Antibody design against a RidA family protein

The target was a RidA family protein from Streptosporangiales, possibly one domain of it. Its site consisted mostly of loops, with some helical residues, and mixed acidic, basic and nonpolar side chains. The binder was an antibody Fv, numbered here sequentially along each chain. Every structure and reported effect on binding came from computation, not experiment.

Target sequence: MRVTFDNPATVPAPPNPAYSHTAHVTAGPMLYVAGQIALDENGEVDAPGDMTRQSEVVMSLLERILAAHGAGFADVVNIRTFLTDIGLRAEYGAVRARYFTGPPPTSTTVEVSRLFHPEALLEVEIVAALP

Starting design: VH: QVQLQQSDAELVKPGASVKISCKASGYDFTDYFIHWAKQKPEQGLEWIGYIDPYDGNTKYNEKFKGKATLTADKSSSTAYMQLNSLTSEDSAVYFCKRHRYDHWGQGTTLTVSS VL: DIQMTQSPASLSVSVGETVTITCRASENVRSLVAWYQQKQGKSPQLLVYAASRLADGVPSRFSGSGSGTQYSLKINSLQSEDFGSYYCQHHRPSLLTFGGGTRLEIK

Computed backbone of the complex, before any changes:
């Protein structure tokens, strides 16, 4: 098995089923995906002020990037999420959960004061272990 | 459906305290902040603060620090606001609202009268 | 702190007229602006979110616009049920700020 997710018994278990504490990865190619924001076909931020819609766009972009490298969300070992409003975490979480159906990746979700594009509500970067 | 049900109107004497409740239903209570706002007759809305029911974290408008205390009870899906040292200036309608753009409680009227 | 300055404070108009209400933010609020209608004795009802998106079920005679520090709510062909108070609201990481309100009275 190339990737094994684990929650060591020496620390409290994750309070949220959406992530694992660790991912052990054996040697092989890794894919680092730059942070994605909710860009539409014209390069503009889609749905300003709408976390659910922007999350859908971001996850769809990540899905297409992974597919271009023969990968899917099952190959993701780390996900980092930067929100402009942590009070909207549940809207993001509901969308994200639709893409992760197996053992969950390692994860960080934080609030930041601003993102590069002023209309972006979130930015998401991932690391995948390529099959 | 999402519903925020507030406690009934209160008539209290100056100097007393009151605790207003906001019971949430139709969603997972710990998923969203609960905000509170004050509205005096024929006046605008003032933000009081929020509570995150997940961990109890709060933030207050400076004007209301020491006046308002926000708490939440996960087991009953209820947020509370306690108002202390009441004066006639505290007579108003108080609303709770969920952190989304919509979903307001119906309001609780507080009358402080000697 | 962010301030939302709303104007006019009140407005008396006839059915069928077009009304514009404005809201100025003290700093760039990145289109995180909502507009509410409040009927007397009722809680506020969402009209517009994200500066320009109509909430579900809101008549198309309502529209929002603006960016940066300047935002507007427009009501075309005013109806008798549109009287009441209107508020802009900004939300930014965990803070809410309301404009002072506009009372819309029907002549």
């Amino acid at each position: 098995m190339r990737v094994t997710f684990d929650n060591p018994a020496t620390v409290p278990a994750p309070p949220n089923p959406a992530y694992s504490h660790t991912a052990h990865v054996t040697a092989g190619p890794m894919l680092y995906v730059a942070g994605q924001i909710a860009l539409d076909e014209n390069g503009e931020v889609d749905a300003p002020g709408d976390m659910t819609r922007q999350s859908e766009v971001v996850m769809s972009l990540l899905e297409r990037i992974l597919a271009a490298h023969g990968a899917g969300f099952a190959d993701v070992v780390n996900i980092r999420t930067f929100l402009t409003d942590i009070g909207l975490r549940a809207e993001y979480g509901a969308v994200r959960a639709r893409y992760f159906t197996g053992p969950p990746p390692t994860s960080t979700t934080v609030e930041v004061s601003r993102l590069f594009h002023p209309e972006a509500l979130l930015e998401v970067e991932i690391v995948a272990a390529l099959p | 459906q999402v519903q925020l049900q507030q406690s009934d109107a209160e008539l209290v004497k100056p100097g007393a305290s009151v605790k207003i409740s906001c019971k949430a239903s139709g969603y997972d209570f710990t998923d969203y902040f609960i905000h509170w706002a004050k509205q005096k007759p024929e006046q605008g809305l003032e933000w009081i603060g929020y509570i995150d029911p997940y961990d109890g974290n709060t933030k207050y408008n400076e004007k209301f620090k020491g006046k308002a205390t926000l708490t939440a009870d996960k087991s009953s899906s209820t947020a509370y606001m306690q108002l202390n040292s009441l004066t006639s200036e505290d007579s108003a309608v108080y609303f709770c609202k969920r952190h989304r753009y919509d979903h307001w409680g119906q309001g609780t009227t507080l009358t402080v009268s000697s | 702190d962010i301030q939302m300055t709303q104007s006019p404070a009140s407005l008396s108009v006839s059915v069928g007229e077009t009304v514009t209400i404005t809201c100025r933010a003290s700093e760039n609020v990145r289109s995180l602006v909502a507009w509410y209608q409040q009927k007397q004795g009722k809680s506020p009802q969402l009209l517009v979110y994200a500066a320009s998106r109509l909430a579900d079920g809101v008549p198309s005679r309502f529209s929002g616009s603006g960016s940066g520090t300047q935002y507007s709510l427009k009501i075309n062909s005013l109806q008798s049920e549109d009287f009441g108070s209107y508020y802009c609201q900004h939300h930014r990481p965990s803070l809410l700020t309301f404009g002072g309100g506009t009372r819309l009275e029907i002549k």

Initially, the heavy-chain loops met the target from Asp85 to Glu91, while the light-chain loops reached Gly49, Pro118, Glu119 and Leu121. Each design was made from, and compared with, the best so far, called the incumbent.

1. Following heavy-chain F33Y and Y54M with light-chain R53Y and S94D, the complex showed greatly impaired predicted binding. Phe33 had rested on target Gly87, while Tyr54 and Arg53 only grazed the target and Ser94 made no lasting contact. The variant could not be placed reliably, so the responsible replacement remained unknown.

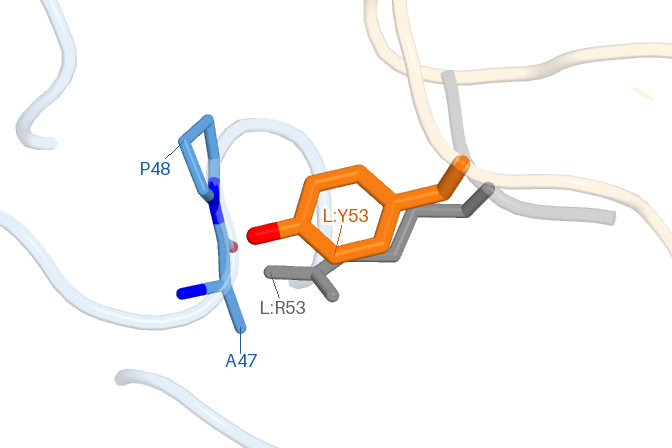
Light-chain R53Y near target Ala47 and Pro48, with the old side chain gray, the new one orange and target residues blue. Here and below, any dashes link polar atoms that lie close in one sampled model; the text counts only contacts that most of the models share.

2. The binder was altered by heavy-chain D31S and Y32H, and its predicted grip was loosened. Both original residues in this CDR-H1 pair had lain against target Ala90. The replacements removed a charge and shrank a ring, but the resulting pose was too uncertain to explain the loss.

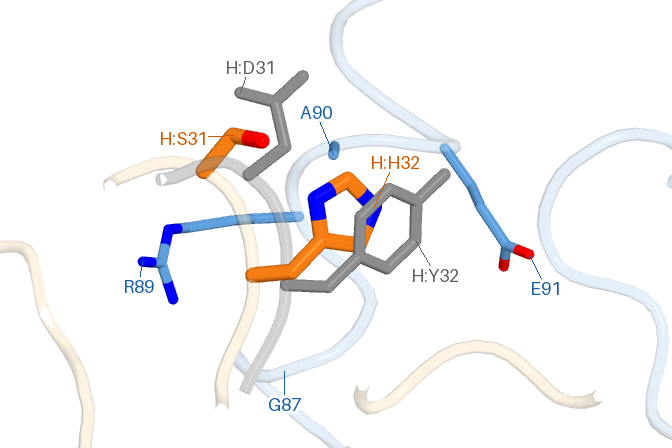
Heavy-chain D31S and Y32H beside target Arg89, Ala90 and Glu91.

3. Heavy-chain R100K with light-chain S94Y strongly disfavored modelled binding. Arg100, in CDR-H3, had formed a salt bridge with target Glu91. Lysine kept the charge but changed its geometry, while tyrosine added bulk to CDR-L3. No dependable pose emerged to distinguish these effects.

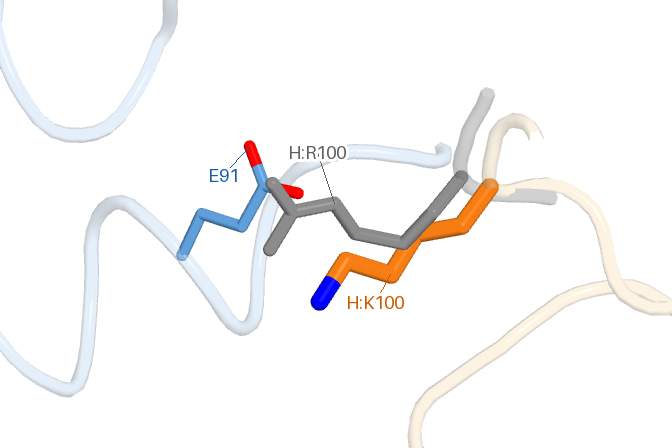
Heavy-chain R100K beside target Glu91.

4. In this binder, heavy-chain D31S and Y32H with light-chain R30Y and P93K boosted predicted binding. Ser31 only brushed the target, while His32 kept the contact with target Ala90 and Tyr30 that with Pro118. Lys93 hydrogen-bonded to the backbone of target Ser113, whereas proline had offered no donor. Light-chain Ser94 gained hydrogen bonds to target Asp85, although light-chain Ser31 lost its bond to Glu119. Since the heavy-chain pair alone had fared worse in design 2, the light-chain pair made the difference. All four replacements entered the incumbent.

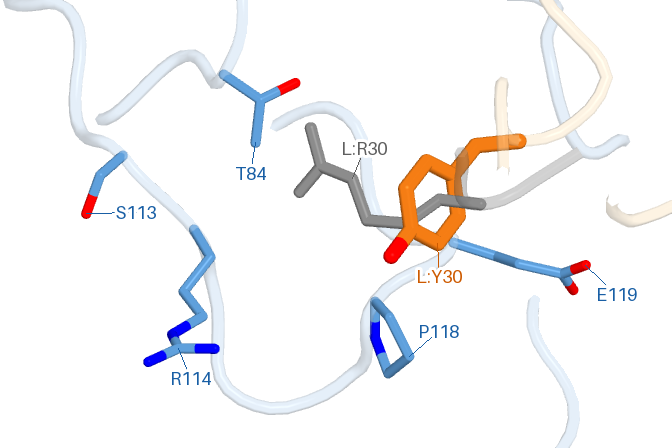
Light-chain R30Y among target Ser113, Arg114, Pro118 and Glu119.

5. Introduced into the binder, heavy-chain F33L and light-chain Y49V gave a severely compromised computed affinity. Phe33 had covered target Gly87, and the framework residue Tyr49 had skimmed target Asp50. A flat ring may suit the exposed backbone at a glycine, but this was only an inference, as the variant lacked a trustworthy pose.

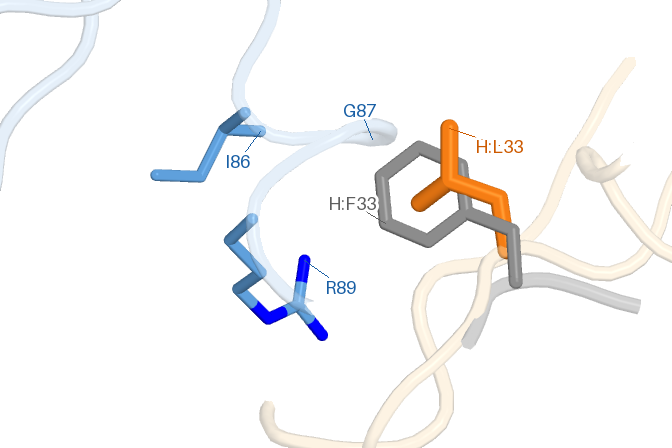
Heavy-chain F33L near target Ile86, Gly87 and Arg89.

6. Predicted affinity for the light-chain R53G and S94R variant went down sharply. In the incumbent, Arg53 formed a salt bridge with target Asp50, and Ser94 bonded to target Asp85 through both backbone and side chain. Glycine could not supply that charge, and arginine was perhaps too long for the serine's place. The variant's own contacts were unresolved.

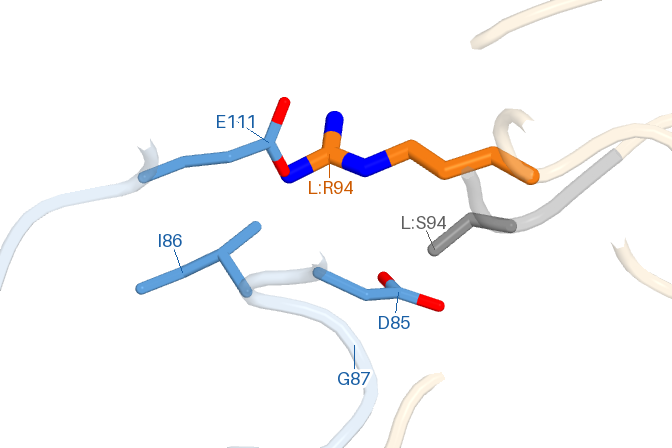
Light-chain S94R, laid onto the earlier design's pose, near target Asp85, Gly87 and Glu111.

7. Following heavy-chain Y54D and light-chain Y30L, the complex showed much weaker modelled binding. Tyr54 had lightly touched target Pro15 and Arg89, and Tyr30 had leaned on target Pro118. Aromatic rings often stack well on proline, but with two rings removed and no reliable pose, neither loss could be singled out.

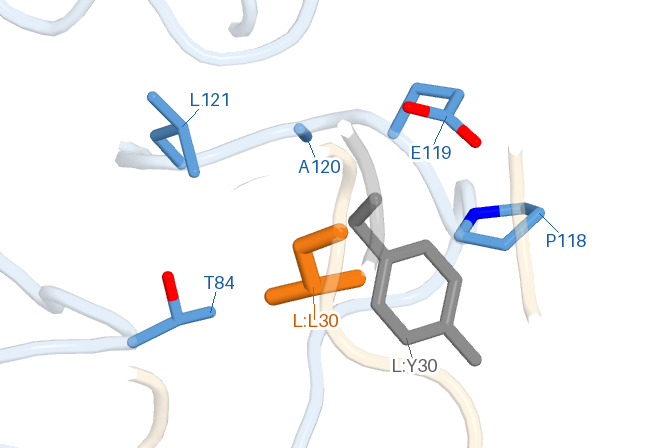
Light-chain Y30L near target Pro118, Glu119 and Leu121.

8. The binder was altered by heavy-chain H32Y and R100P, and its predicted grip was greatly tightened. The restored Tyr32 lay against target Ala90, as histidine had. Pro100 gave up the salt bridge with target Glu91 and instead met target Leu88. Its compact nonpolar ring plausibly suited the leucine and stiffened CDR-H3, though neither replacement was tested alone. This design became the incumbent.

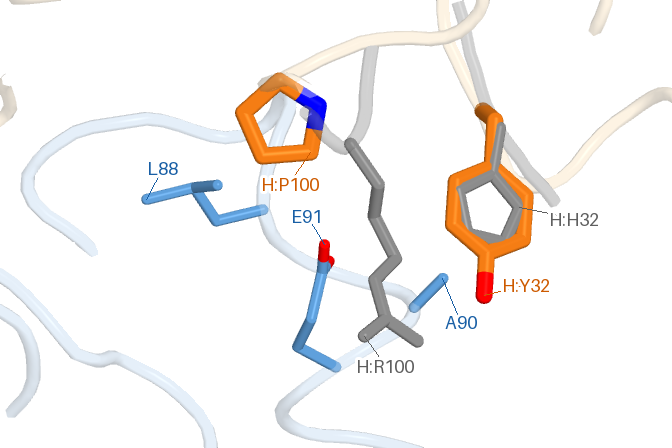
Heavy-chain R100P and H32Y beside target Leu88, Ala90 and Glu91.

9. Heavy-chain P100H with light-chain R53W heavily disfavored predicted binding. Pro100 had nestled against target Leu88. Light-chain Arg53 had paired with target Asp50, despite lying close to the like charge of the target's own Arg53. Tryptophan removed that possible repulsion but also the salt bridge, and no credible pose was found.

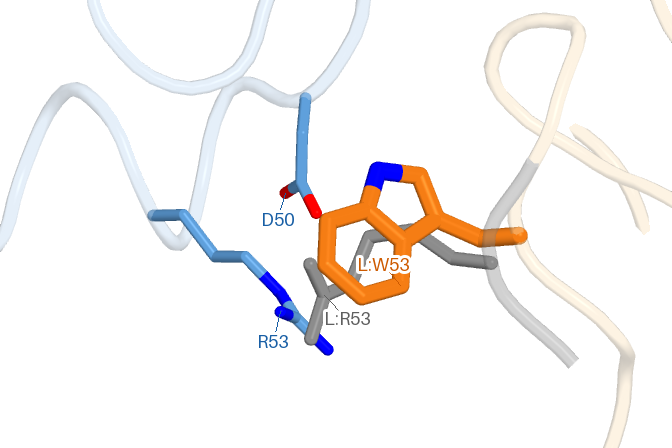
Light-chain R53W beside target Asp50 and Arg53.

10. In this binder, heavy-chain Y32H and light-chain Y49L boosted computed binding. His32 still touched target Ala90, and Leu49, like the tyrosine, only grazed target Asp50, so these contacts did not explain the gain. Elsewhere, heavy-chain Pro100 added contact with target Glu91, and light-chain Tyr30 formed a backbone-to-backbone hydrogen bond with target Gly49, suggesting a small reseating. Both replacements were carried into the incumbent.

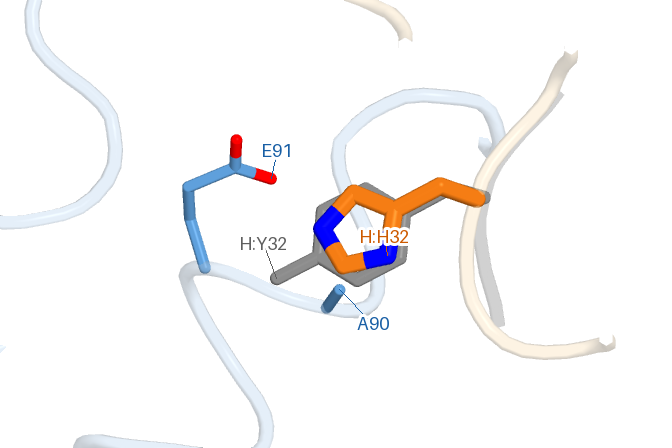
Heavy-chain Y32H beside target Ala90 and Glu91.

11. Introduced into the binder, heavy-chain P100S and light-chain Y30R gave a compromised predicted affinity. Ser100 hydrogen-bonded to target Glu91 but lost the contact with Leu88. Arg30 kept the bond to target Gly49 and exchanged packing on Pro118 for contact with Thr84 and bonds to the Ser113 and Pro118 backbones. Light-chain Ser94 lost its bonds to target Asp85, although other hydrogen bonds appeared. The new polar contacts apparently did not repay what was lost.

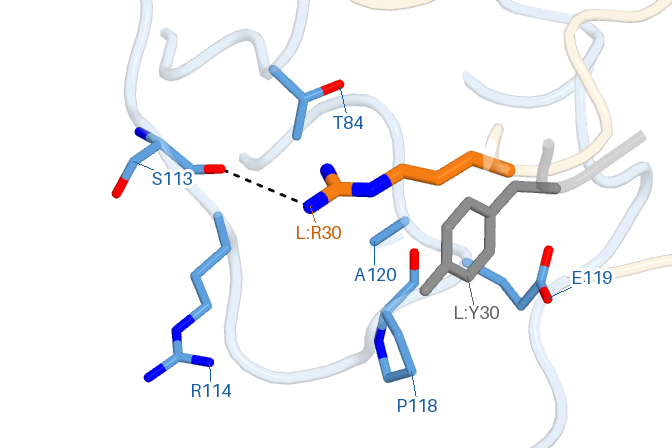
Light-chain Y30R among target Thr84, Ser113 and Pro118.

12. Predicted affinity for the heavy-chain D52V and light-chain S94G variant went down steeply. Asp52, in CDR-H2, had formed a salt bridge with target Arg89, and Ser94 had held target Asp85. Valine lacked the charge and glycine the hydroxyl, so two polar anchors were probably weakened together. The pose was indeterminate.

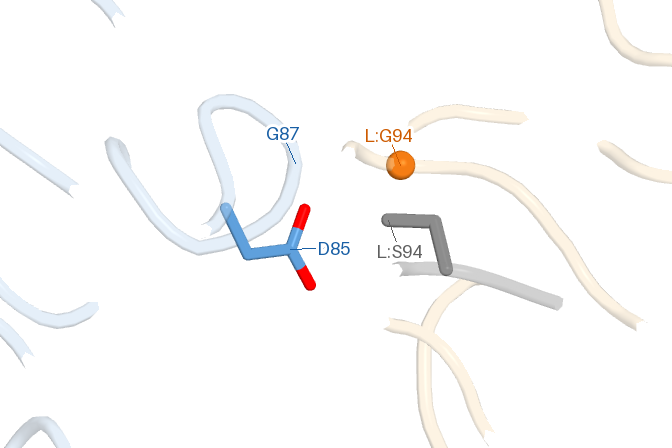
Light-chain S94G near target Asp85 and Gly87.

13. Following heavy-chain S31W and P100R with light-chain R53Y and K93T, the complex showed greatly impaired predicted binding. Tryptophan added bulk where Ser31 had brushed target Arg89 and Ala90. The other replacements removed the side chains that had engaged target Leu88, Asp50 and Ser113, respectively. Without a reliable pose, the loss could not be apportioned.

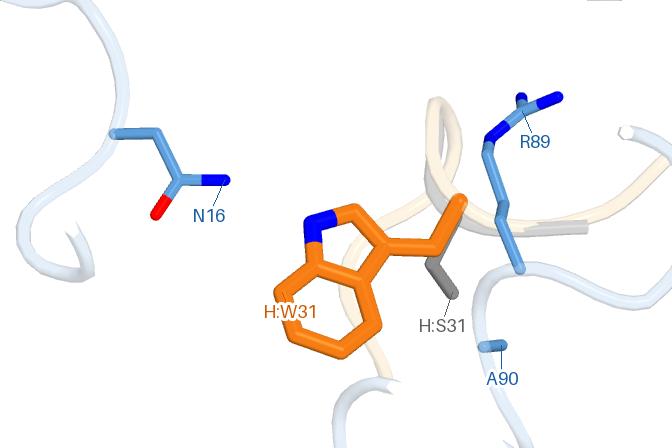
Heavy-chain S31W, laid onto the earlier design's pose, near target Asn16, Arg89 and Ala90.

14. The binder was altered by heavy-chain D52Q and light-chain S31E, and its modelled grip was loosened considerably. Glutamine removed the charge that had paired with target Arg89. Ser31 had sat against target Pro48, and glutamate may have been unwelcome near the target's acidic Glu119. No secure pose was available to check either idea.

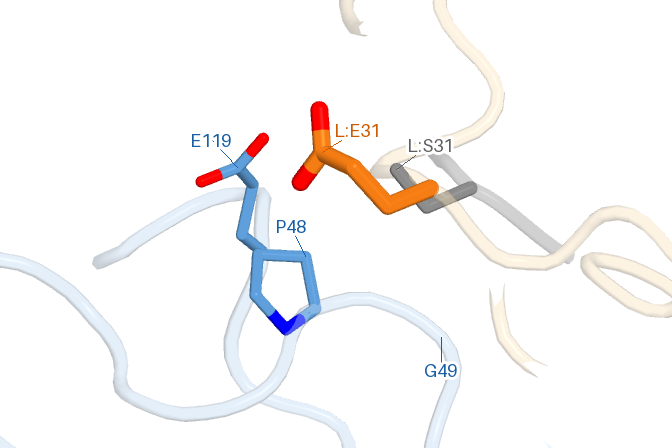
Light-chain S31E, laid onto the earlier design's pose, near target Pro48, Gly49 and Glu119.

Design 10 was the best overall, with a confidently modelled interface and far better predicted binding than the start. It carried heavy-chain D31S, Y32H and R100P and light-chain R30Y, Y49L and P93K.

Final design: VH: QVQLQQSDAELVKPGASVKISCKASGYDFTSHFIHWAKQKPEQGLEWIGYIDPYDGNTKYNEKFKGKATLTADKSSSTAYMQLNSLTSEDSAVYFCKRHPYDHWGQGTTLTVSS VL: DIQMTQSPASLSVSVGETVTITCRASENVYSLVAWYQQKQGKSPQLLVLAASRLADGVPSRFSGSGSGTQYSLKINSLQSEDFGSYYCQHHRKSLLTFGGGTRLEIK

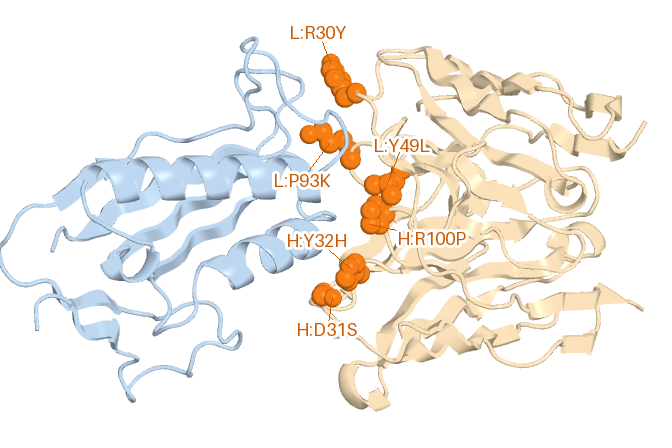
The whole final complex, with the target pale blue, the binder pale orange and side chains that differ from the start as orange spheres.

Because replacements always came in groups, the preferences at single positions remained inferences. On the heavy chain, the predictions favored a ring at 32 against target Ala90, phenylalanine at 33 over Ile86 and Gly87, aspartate at 52 opposite Arg89, and proline at 100 against Leu88 and Glu91. On the light chain, they favored tyrosine at 30 on target Pro118, arginine at 53 opposite Asp50, lysine at 93 reaching the Ser113 backbone, and serine at 94 for Asp85. They counseled against breaking the salt bridges to target Arg89 and Asp50, replacing light-chain Ser94, enlarging the serine at 31 in either chain, or trading close ring packing for extra hydrogen bonds.